Client: Which surface of the target, large ribosomal RNA subunit accumulation protein YceD, does my 69-residue minibinder cover?

Target: MTVALRIAKLCRLMRPDLPQTIEPTRLAMSGEKLAGQYAIDEMSRLVERLHDQSGIVDFHLAFKRDEDQKLTLITGDVSTEVCLICQRCLEPMSLSMKSQVNLGVIRKSVDLSILPRGCEPLYEEDAPFVLRELIEDELILALPLAVMHEQNECEASKLLEEFNKSVRRNPFSVLEKLSTKSNE

Starting binder: NFLRQILKQILKTFSLLKGSKPKYLRKKFKKRVENFFEKLEKKDGNDPVVKEFFEEMRERFKDTFKSLQ

Predicted structure:
């Protein structure tokens, strides 16, 4: 058993009890904040994209009620460090991921125009809301479309560049830009 | 090859998000994919490898895009 697996197991045993489901409006009426950790291996969909299932997901959520608009806001952040396979050199790489949570809980009948700018709808009709799944969804969305080391960090990239010069093709130039800039 | 591997990961991410109740996730991911393909076509659209990739993508996504609408 690796050290990382032992740490994740201990984190699960020692963490405060996280609710399985949340009621955002109820939490918002008390001005609640919800923070905690999940082990990455608790996120069965996310791990399908990962090379290694070890690690910890940190999250912090704040709940606020706007009674004039009958709108509940969920704001916060989710962060983790994941291990992926570089699509260029096929070696493992670490990627630090951070995502901002900005959700407005509304009924489906309500006009989306009441949502603040950058706020995405979470529909009351889709309750119950599973906390782990909400966090997992944000991380899945945050994964880069193209997974590559920073330019010139792969030993294989030097060999590929020499080969590509002889074939006159470099199909990854746009992909490298998207990979590095999409996380800004 | 590299572009084919990227396509597989995009399709897998759509599959992982298809079951999620919040519909905004699929819409945001679709927009990210569209932006990615726009940039790729603009920069390297005349490259035969890129053209072949777009043909393969259209075939693989035709039913997926219908289900997202």
């Amino acid at each position: 058993m690796t050290v990382a697996l032992r740490i994740a197991k201990l984190c699960r045993l020692m963490r405060p009890d996280l609710p399985q489901t949340i009621e955002p409006t109820r939490l918002a009426m008390s001005g609640e904040k919800l923070a905690g950790q999940y082990a990455i291996d608790e996120m069965s969909r996310l791990v399908e994209r990962l090379h290694d299932q070890s690690g910890i997901v940190d999250f912090h959520l704040a709940f606020k009620r706007d009674e004039d608009q009958k709108l509940t806001l969920i704001t916060g952040d989710v962060s983790t460090e994941v291990c992926l396979i570089c699509q260029r050199c096929l070696e493992p790489m670490s990627l630090s991921m951070k995502s901002q949570v900005n959700l407005g809980v509304i009924r489906k009948s309500v006009d989306l125009s009441i949502l603040p700018r950058g706020c995405e709808p979470l529909y009351e009709e889709d309750a119950p809301f599973v906390l782990r799944e909400l966090i997992e969804d944000e991380l899945i969305l945050a994964l880069p479309l193209a997974v590559m080391h920073e330019q010139n960090e792969c030993e294989a990239s030097k060999l590929l560049e020499e080969f590509n010069k002889s074939v006159r093709r470099n199909p990854f130039s746009v992909l490298e830009k998207l990979s590095t800039k999409s996380n800004e | 090859n590299f572009l084919r591997q990227i396509l597989k990961q995009i399709l897998k991410t759509f599959s992982l998000l298809k079951g999620s109740k919040p519909k905004y996730l699929r819409k945001k991911f679709k927009k990210r994919v569209e932006n990615f393909f726009e940039k790729l076509e603009k920069k390297d659209g005349n490259d035969p490898v890129v053209k072949e990739f777009f043909e393969e993508m259209r075939e693989r996504f035709k039913d997926t895009f219908k289900s997202l609408q």

Consultant: Its first two helices cover a hydrophobic stretch of helix and loop, bordered by charged residues. Every structure and binding effect we discuss is computed, not measured.

Client: Does the binder mutation D44N improve binding, or is it a liability?

Consultant: Neither; it's predicted to be neutral. Asp44, in helix 2, only grazes the target. Asn44 hydrogen-bonds to target Asn164, but the binder shifts and loses a bond to target Asp126. The starting design remains our template, the best so far.

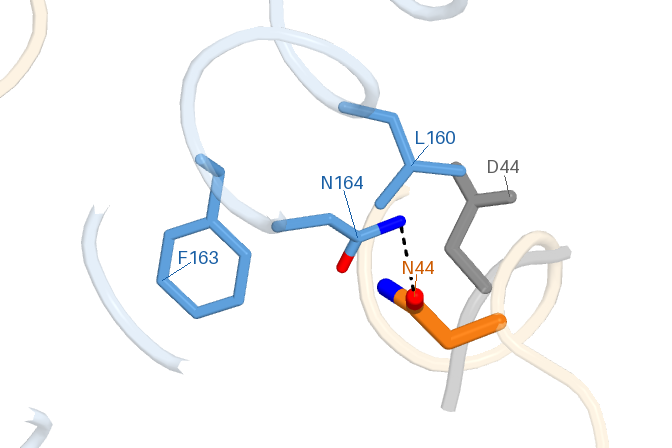
D44N near target Leu160, Phe163 and Asn164, with the old side chain gray, the new orange and target residues blue. Each close-up shows one of several predicted models, with close polar atoms joined by dashes; the text counts only contacts that most of the models share.

Client: How does Q9N change binding?

Consultant: It boosts predicted binding. In helix 1, Gln9 hydrogen-bonds to target Arg49. The shorter Asn9 still touches that arginine but bonds to the backbone of target Leu145, which may anchor the shifted pose better. This candidate becomes the template.

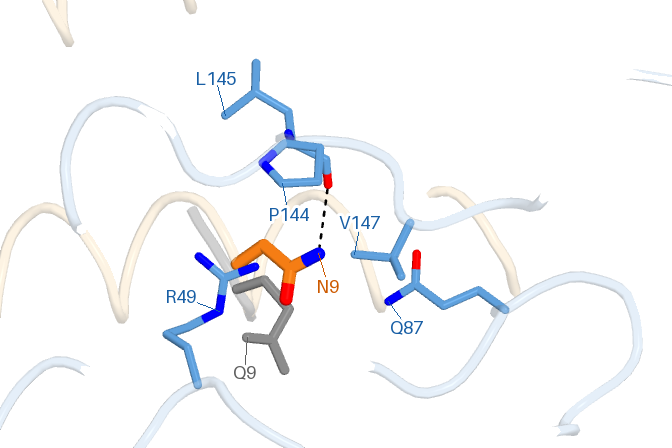
Q9N with target Arg49 and Leu145.

Client: Your verdict on G19R: tighter, looser or the same?

Consultant: About the same, as modelled. Gly19, in the loop, has no stable contact. Arg19 meets target Arg45 and forms a salt bridge with target Glu48, but binder Ser20 loses its bond to Arg45, perhaps cancelling the gain.

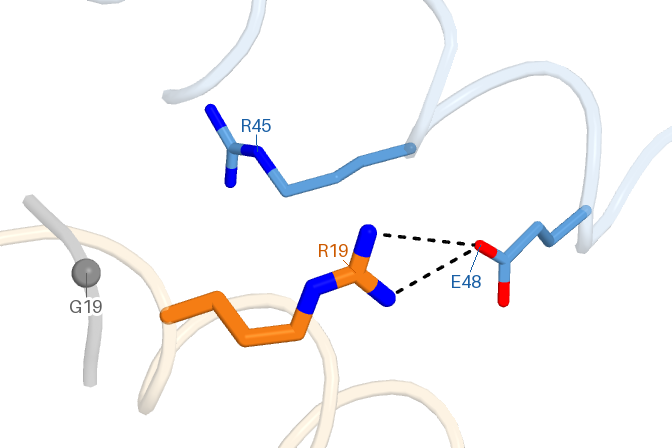
G19R with target Arg45 and Glu48.

Client: Is F2I an improvement or a liability?

Consultant: Neither, by prediction. Phe2, early in helix 1, rests against target Gln87, Ala146 and Met148. The smaller isoleucine keeps only Met148, suggesting the other contacts are dispensable.

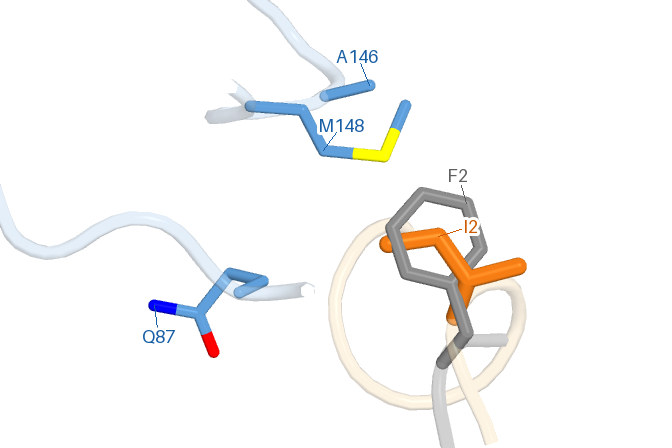
F2I with target Gln87, Ala146 and Met148.

Client: What does F2Y do?

Consultant: It leaves predicted binding as is. Tyrosine holds none of Phe2's contacts steadily, again suggesting that they contribute little.

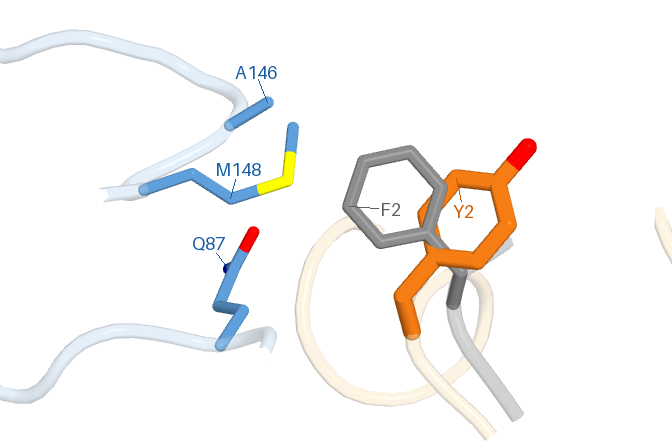
F2Y with target Gln87, Ala146 and Met148.

Client: Tighter, looser or the same with F2D?

Consultant: The same, computationally. Asp2 trades the ring's packing for a backbone hydrogen bond to target Gln87 and a salt bridge with target Arg88, apparently an even exchange.

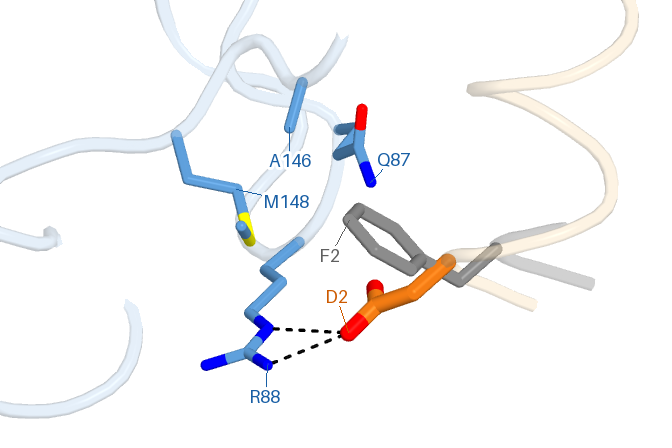
F2D with target Gln87 and Arg88.

Client: Do I6Y and S20H together help or hurt?

Consultant: They're a large predicted liability. In helix 1, Tyr6 keeps isoleucine's contact with target Ala146 and adds Leu145. In the loop, His20 loses serine's hydrogen bonds to target Arg45 and Asp137, and the binder shifts. Histidine may fit poorly there, but either mutation could be responsible.

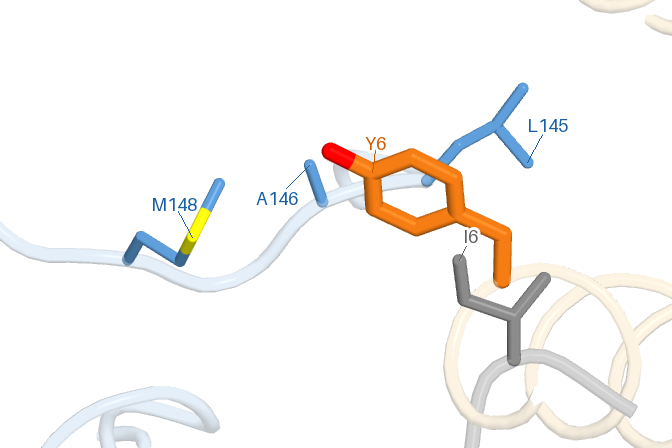
I6Y with target Leu145, Ala146 and Met148.

Client: How do F2M and R4H affect binding?

Consultant: Expected binding hardly moves. Flexible Met2 keeps target Gln87 and Met148, exchanging Ala146 for Arg88. Binder position 4, also in helix 1, makes no lasting contact with either side chain.

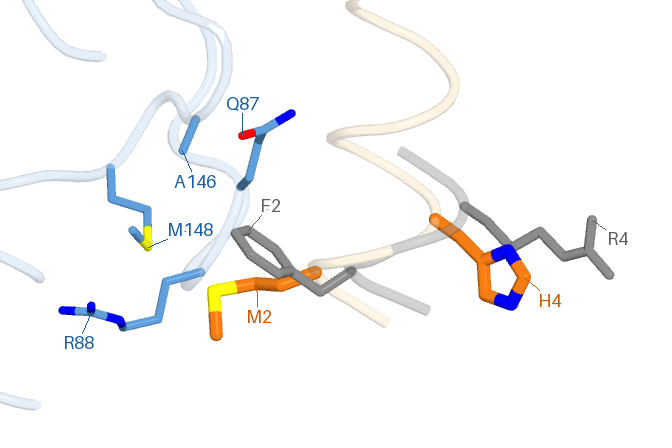
F2M and R4H with target Gln87, Arg88 and Met148.

Client: Your verdict on L16R with L25S?

Consultant: Far looser, the prediction says. In helix 1, Arg16 gains a salt bridge with target Glu48, while binder Lys12 loses its own. In helix 2, Ser25 gives up leucine's packing against target Asp137 and Leu141. The pose moves; lost hydrophobic cover is plausibly part of the cost.

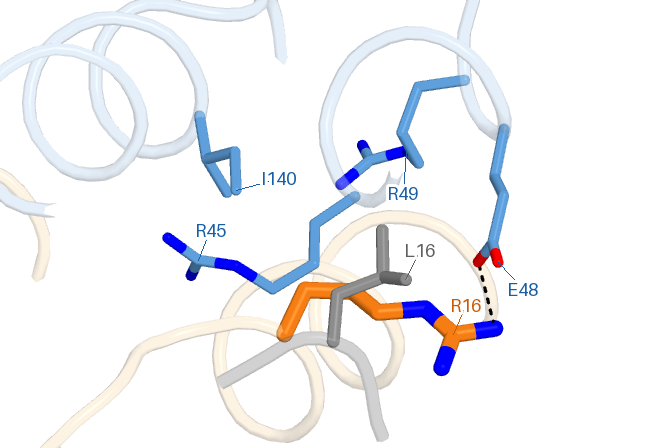
L16R with target Arg45, Glu48 and Ile140.

Client: Does K12N improve binding or impair it?

Consultant: It's neutral in the model. Lys12, in helix 1, touches target Arg49 and pairs with target Glu48. Asparagine keeps only the Arg49 contact, so that salt bridge seems optional.

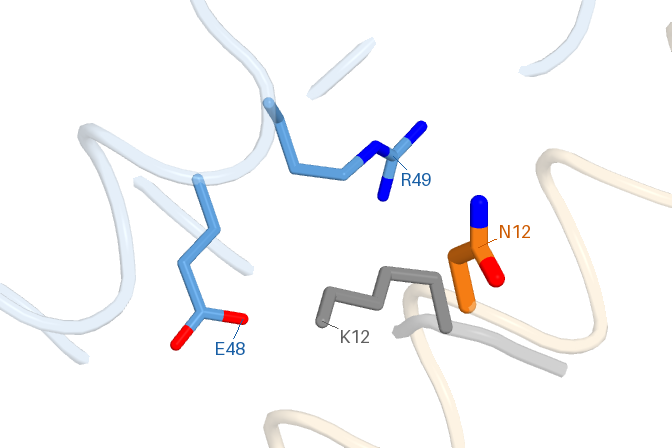
K12N with target Glu48 and Arg49.

Client: What is the effect of K12E with L17R?

Consultant: It sharply erodes predicted binding. Glu12 switches the salt bridge from target Glu48 to Arg49. Arg17, in helix 1, loses leucine's contact with target Ile140, and the binder shifts. A charge probably suits that hydrophobic spot poorly, though this candidate doesn't isolate it.

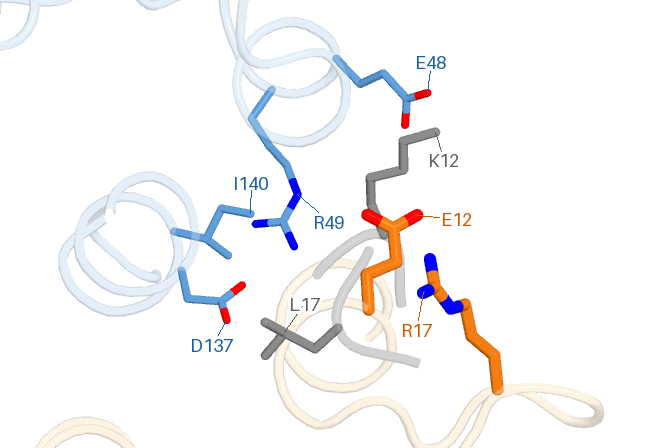
K12E and L17R with target Glu48, Arg49 and Ile140.

Client: Tighter, looser or the same for L16A with L17Y?

Consultant: Looser, as computed. Ala16 keeps its backbone bond to target Arg45 and its contact with Ile140, but loses leucine's packing against target Arg45 and Glu48. Bulkier Tyr17 leaves target Ile140 for Asp137 and Leu141 as the pose changes. Either leucine could be missed.

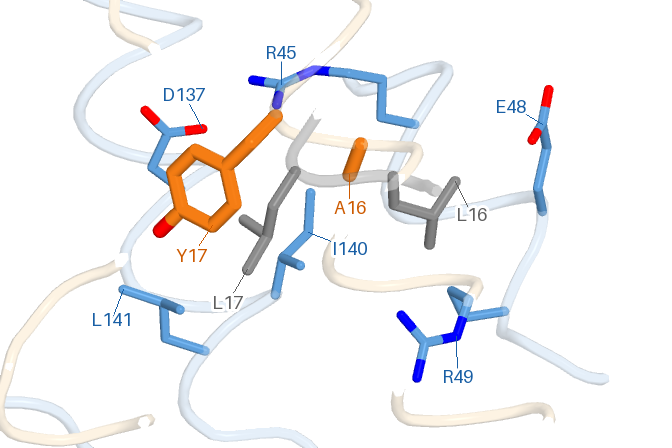
L16A and L17Y with target Arg45, Asp137, Ile140 and Leu141.

Client: Is K12E with K28A a gain or a liability?

Consultant: A predicted liability. Glu12 again pairs with target Arg49. In helix 2, Ala28 retains target Leu141 but lacks lysine's reach to target Glu120. Removing two positive charges near acidic residues may hurt, though their shares are unclear.

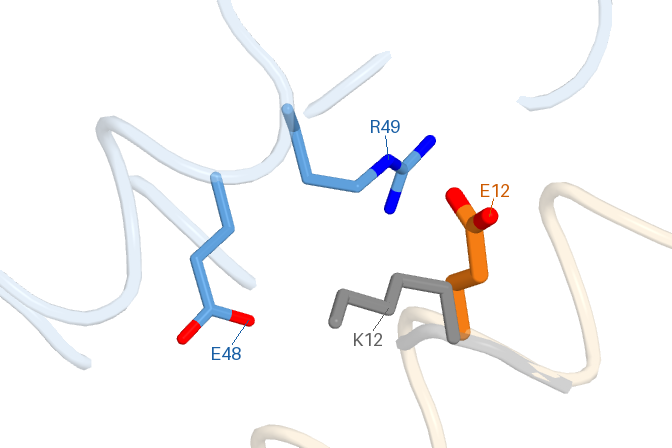
K12E with target Glu48 and Arg49.

Client: How do R32K and F36H change binding?

Consultant: They leave modelled binding much as it is. Both sit in helix 2. Lys32 preserves arginine's hydrogen bonds to the backbone of target Leu141 and Leu143 and adds contact with target Leu145. His36 lies against that same leucine, as phenylalanine does. The template still carries only Q9N.

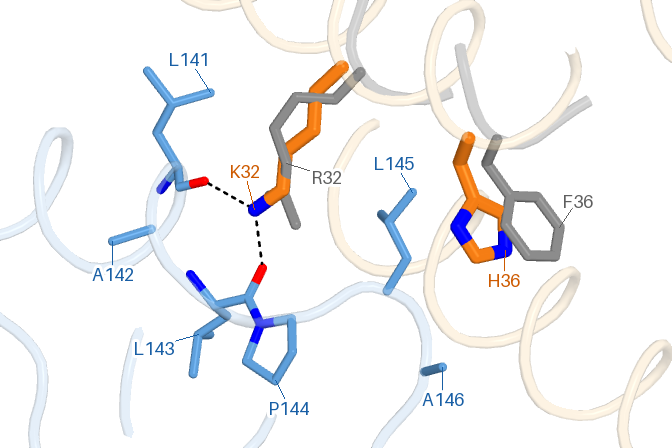
R32K and F36H with target Leu141, Leu143 and Leu145.

Client: Your call on K28Y with V33F?

Consultant: Much looser, by prediction. Tyr28 keeps target Leu141 but loses Glu120. Phe33, in helix 2, touches target Leu145 as valine does. The binder repositions, perhaps to accommodate two larger side chains.

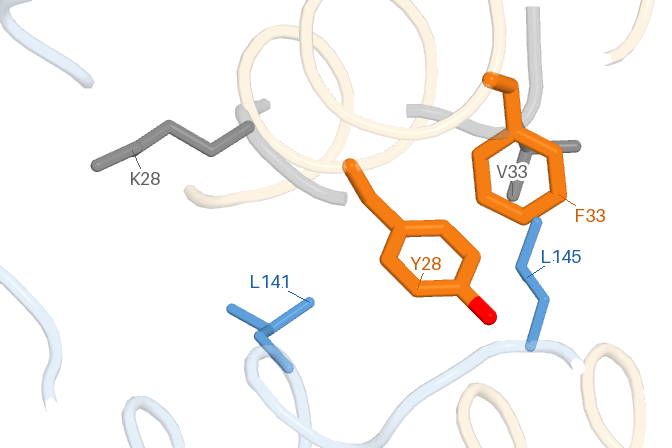
K28Y and V33F with target Leu141 and Leu145.

Client: Does L25D help binding or hurt it?

Consultant: It's predicted to hurt. Asp25 hydrogen-bonds to target Tyr123 instead of lying against target Asp137 and Leu141. The pose shifts, and binder Ser20 loses both its hydrogen bonds. A carboxylate probably fits badly beside an acid and a leucine.

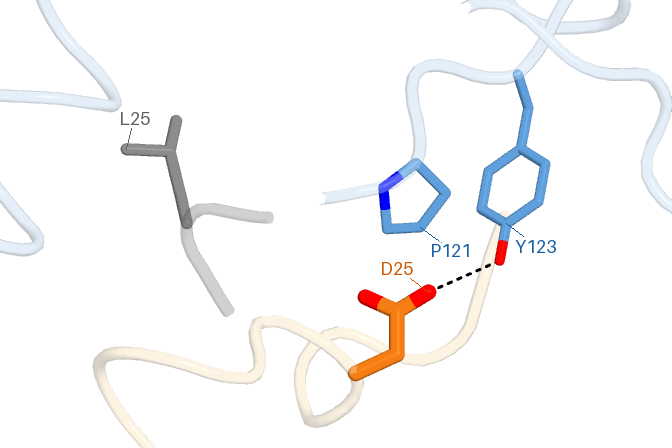
L25D with target Pro121 and Tyr123.

Client: What do F29T and F36L do?

Consultant: They greatly erode expected binding. Phe29, in helix 2, spans target Leu141 and Leu145, whereas small, polar Thr29 scarcely reaches the target. Leu36 retains the contact with target Leu145, and the binder shifts. I suspect the lost ring at 29, but both mutations may contribute.

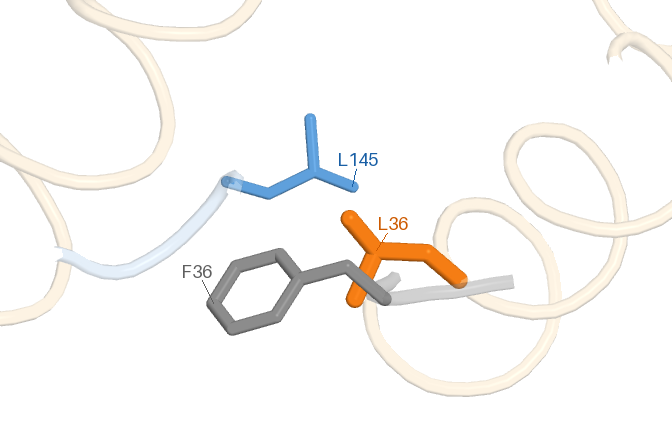
F36L with target Leu145.

Client: Tighter, looser or the same with K23S and R32K?

Consultant: Tighter, as predicted. Lys23, early in helix 2, has no stable contact, and Ser23 only brushes target Tyr123. Lys32 again keeps both backbone bonds and adds target Leu145. Since R32K is neutral alongside F36H, the contacts don't settle where the gain comes from. Both mutations join the template.

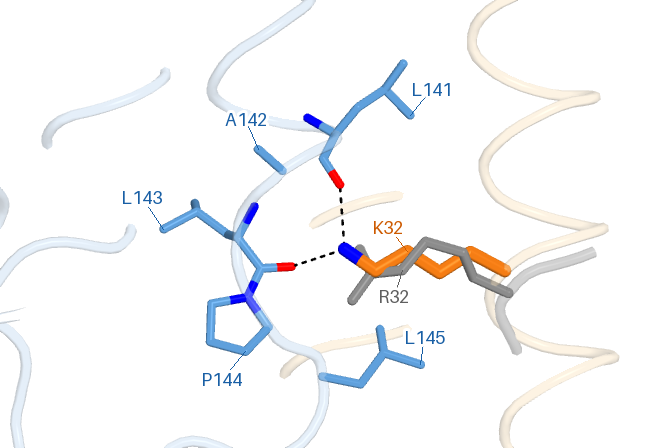
R32K with target Leu141, Leu143 and Leu145.

Client: Which candidate is best overall?

Consultant: The one carrying Q9N, K23S and R32K. It is predicted to bind better than the start, with a confidently modelled interface.

Its sequence: NFLRQILKNILKTFSLLKGSKPSYLRKKFKKKVENFFEKLEKKDGNDPVVKEFFEEMRERFKDTFKSLQ

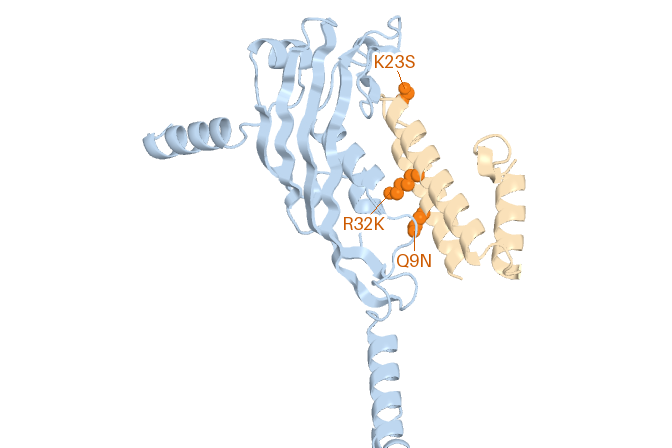
The final complex, with the target pale blue, the binder pale orange, and Q9N, K23S and R32K as orange spheres.

Client: So what does this target want from a binder?

Consultant: The predictions favor hydrophobic cover over target Ile140, Leu141 and Leu145, supplied by binder Leu16, Leu17, Leu25, Phe29, Val33 and Phe36. Of those, only Leu25 is tested alone.

Around that core, they favor hydrogen bonds: binder Asn9 and a lysine or arginine at 32 reach the target's backbone, while the small binder Ser20 links target Arg45 and Asp137. Binder Lys28, beside target Glu120, also looks worth keeping.

Binder position 2 tolerates varied chemistry, and new salt bridges from 2 or 19 bring no predicted gain. Avoid aspartate at 25. On the less certain evidence of paired mutations, also avoid charging or shrinking the core leucines, shrinking Phe29, placing glutamate at 12, or adding bulky rings at 6, 17, 20, 28 or 33.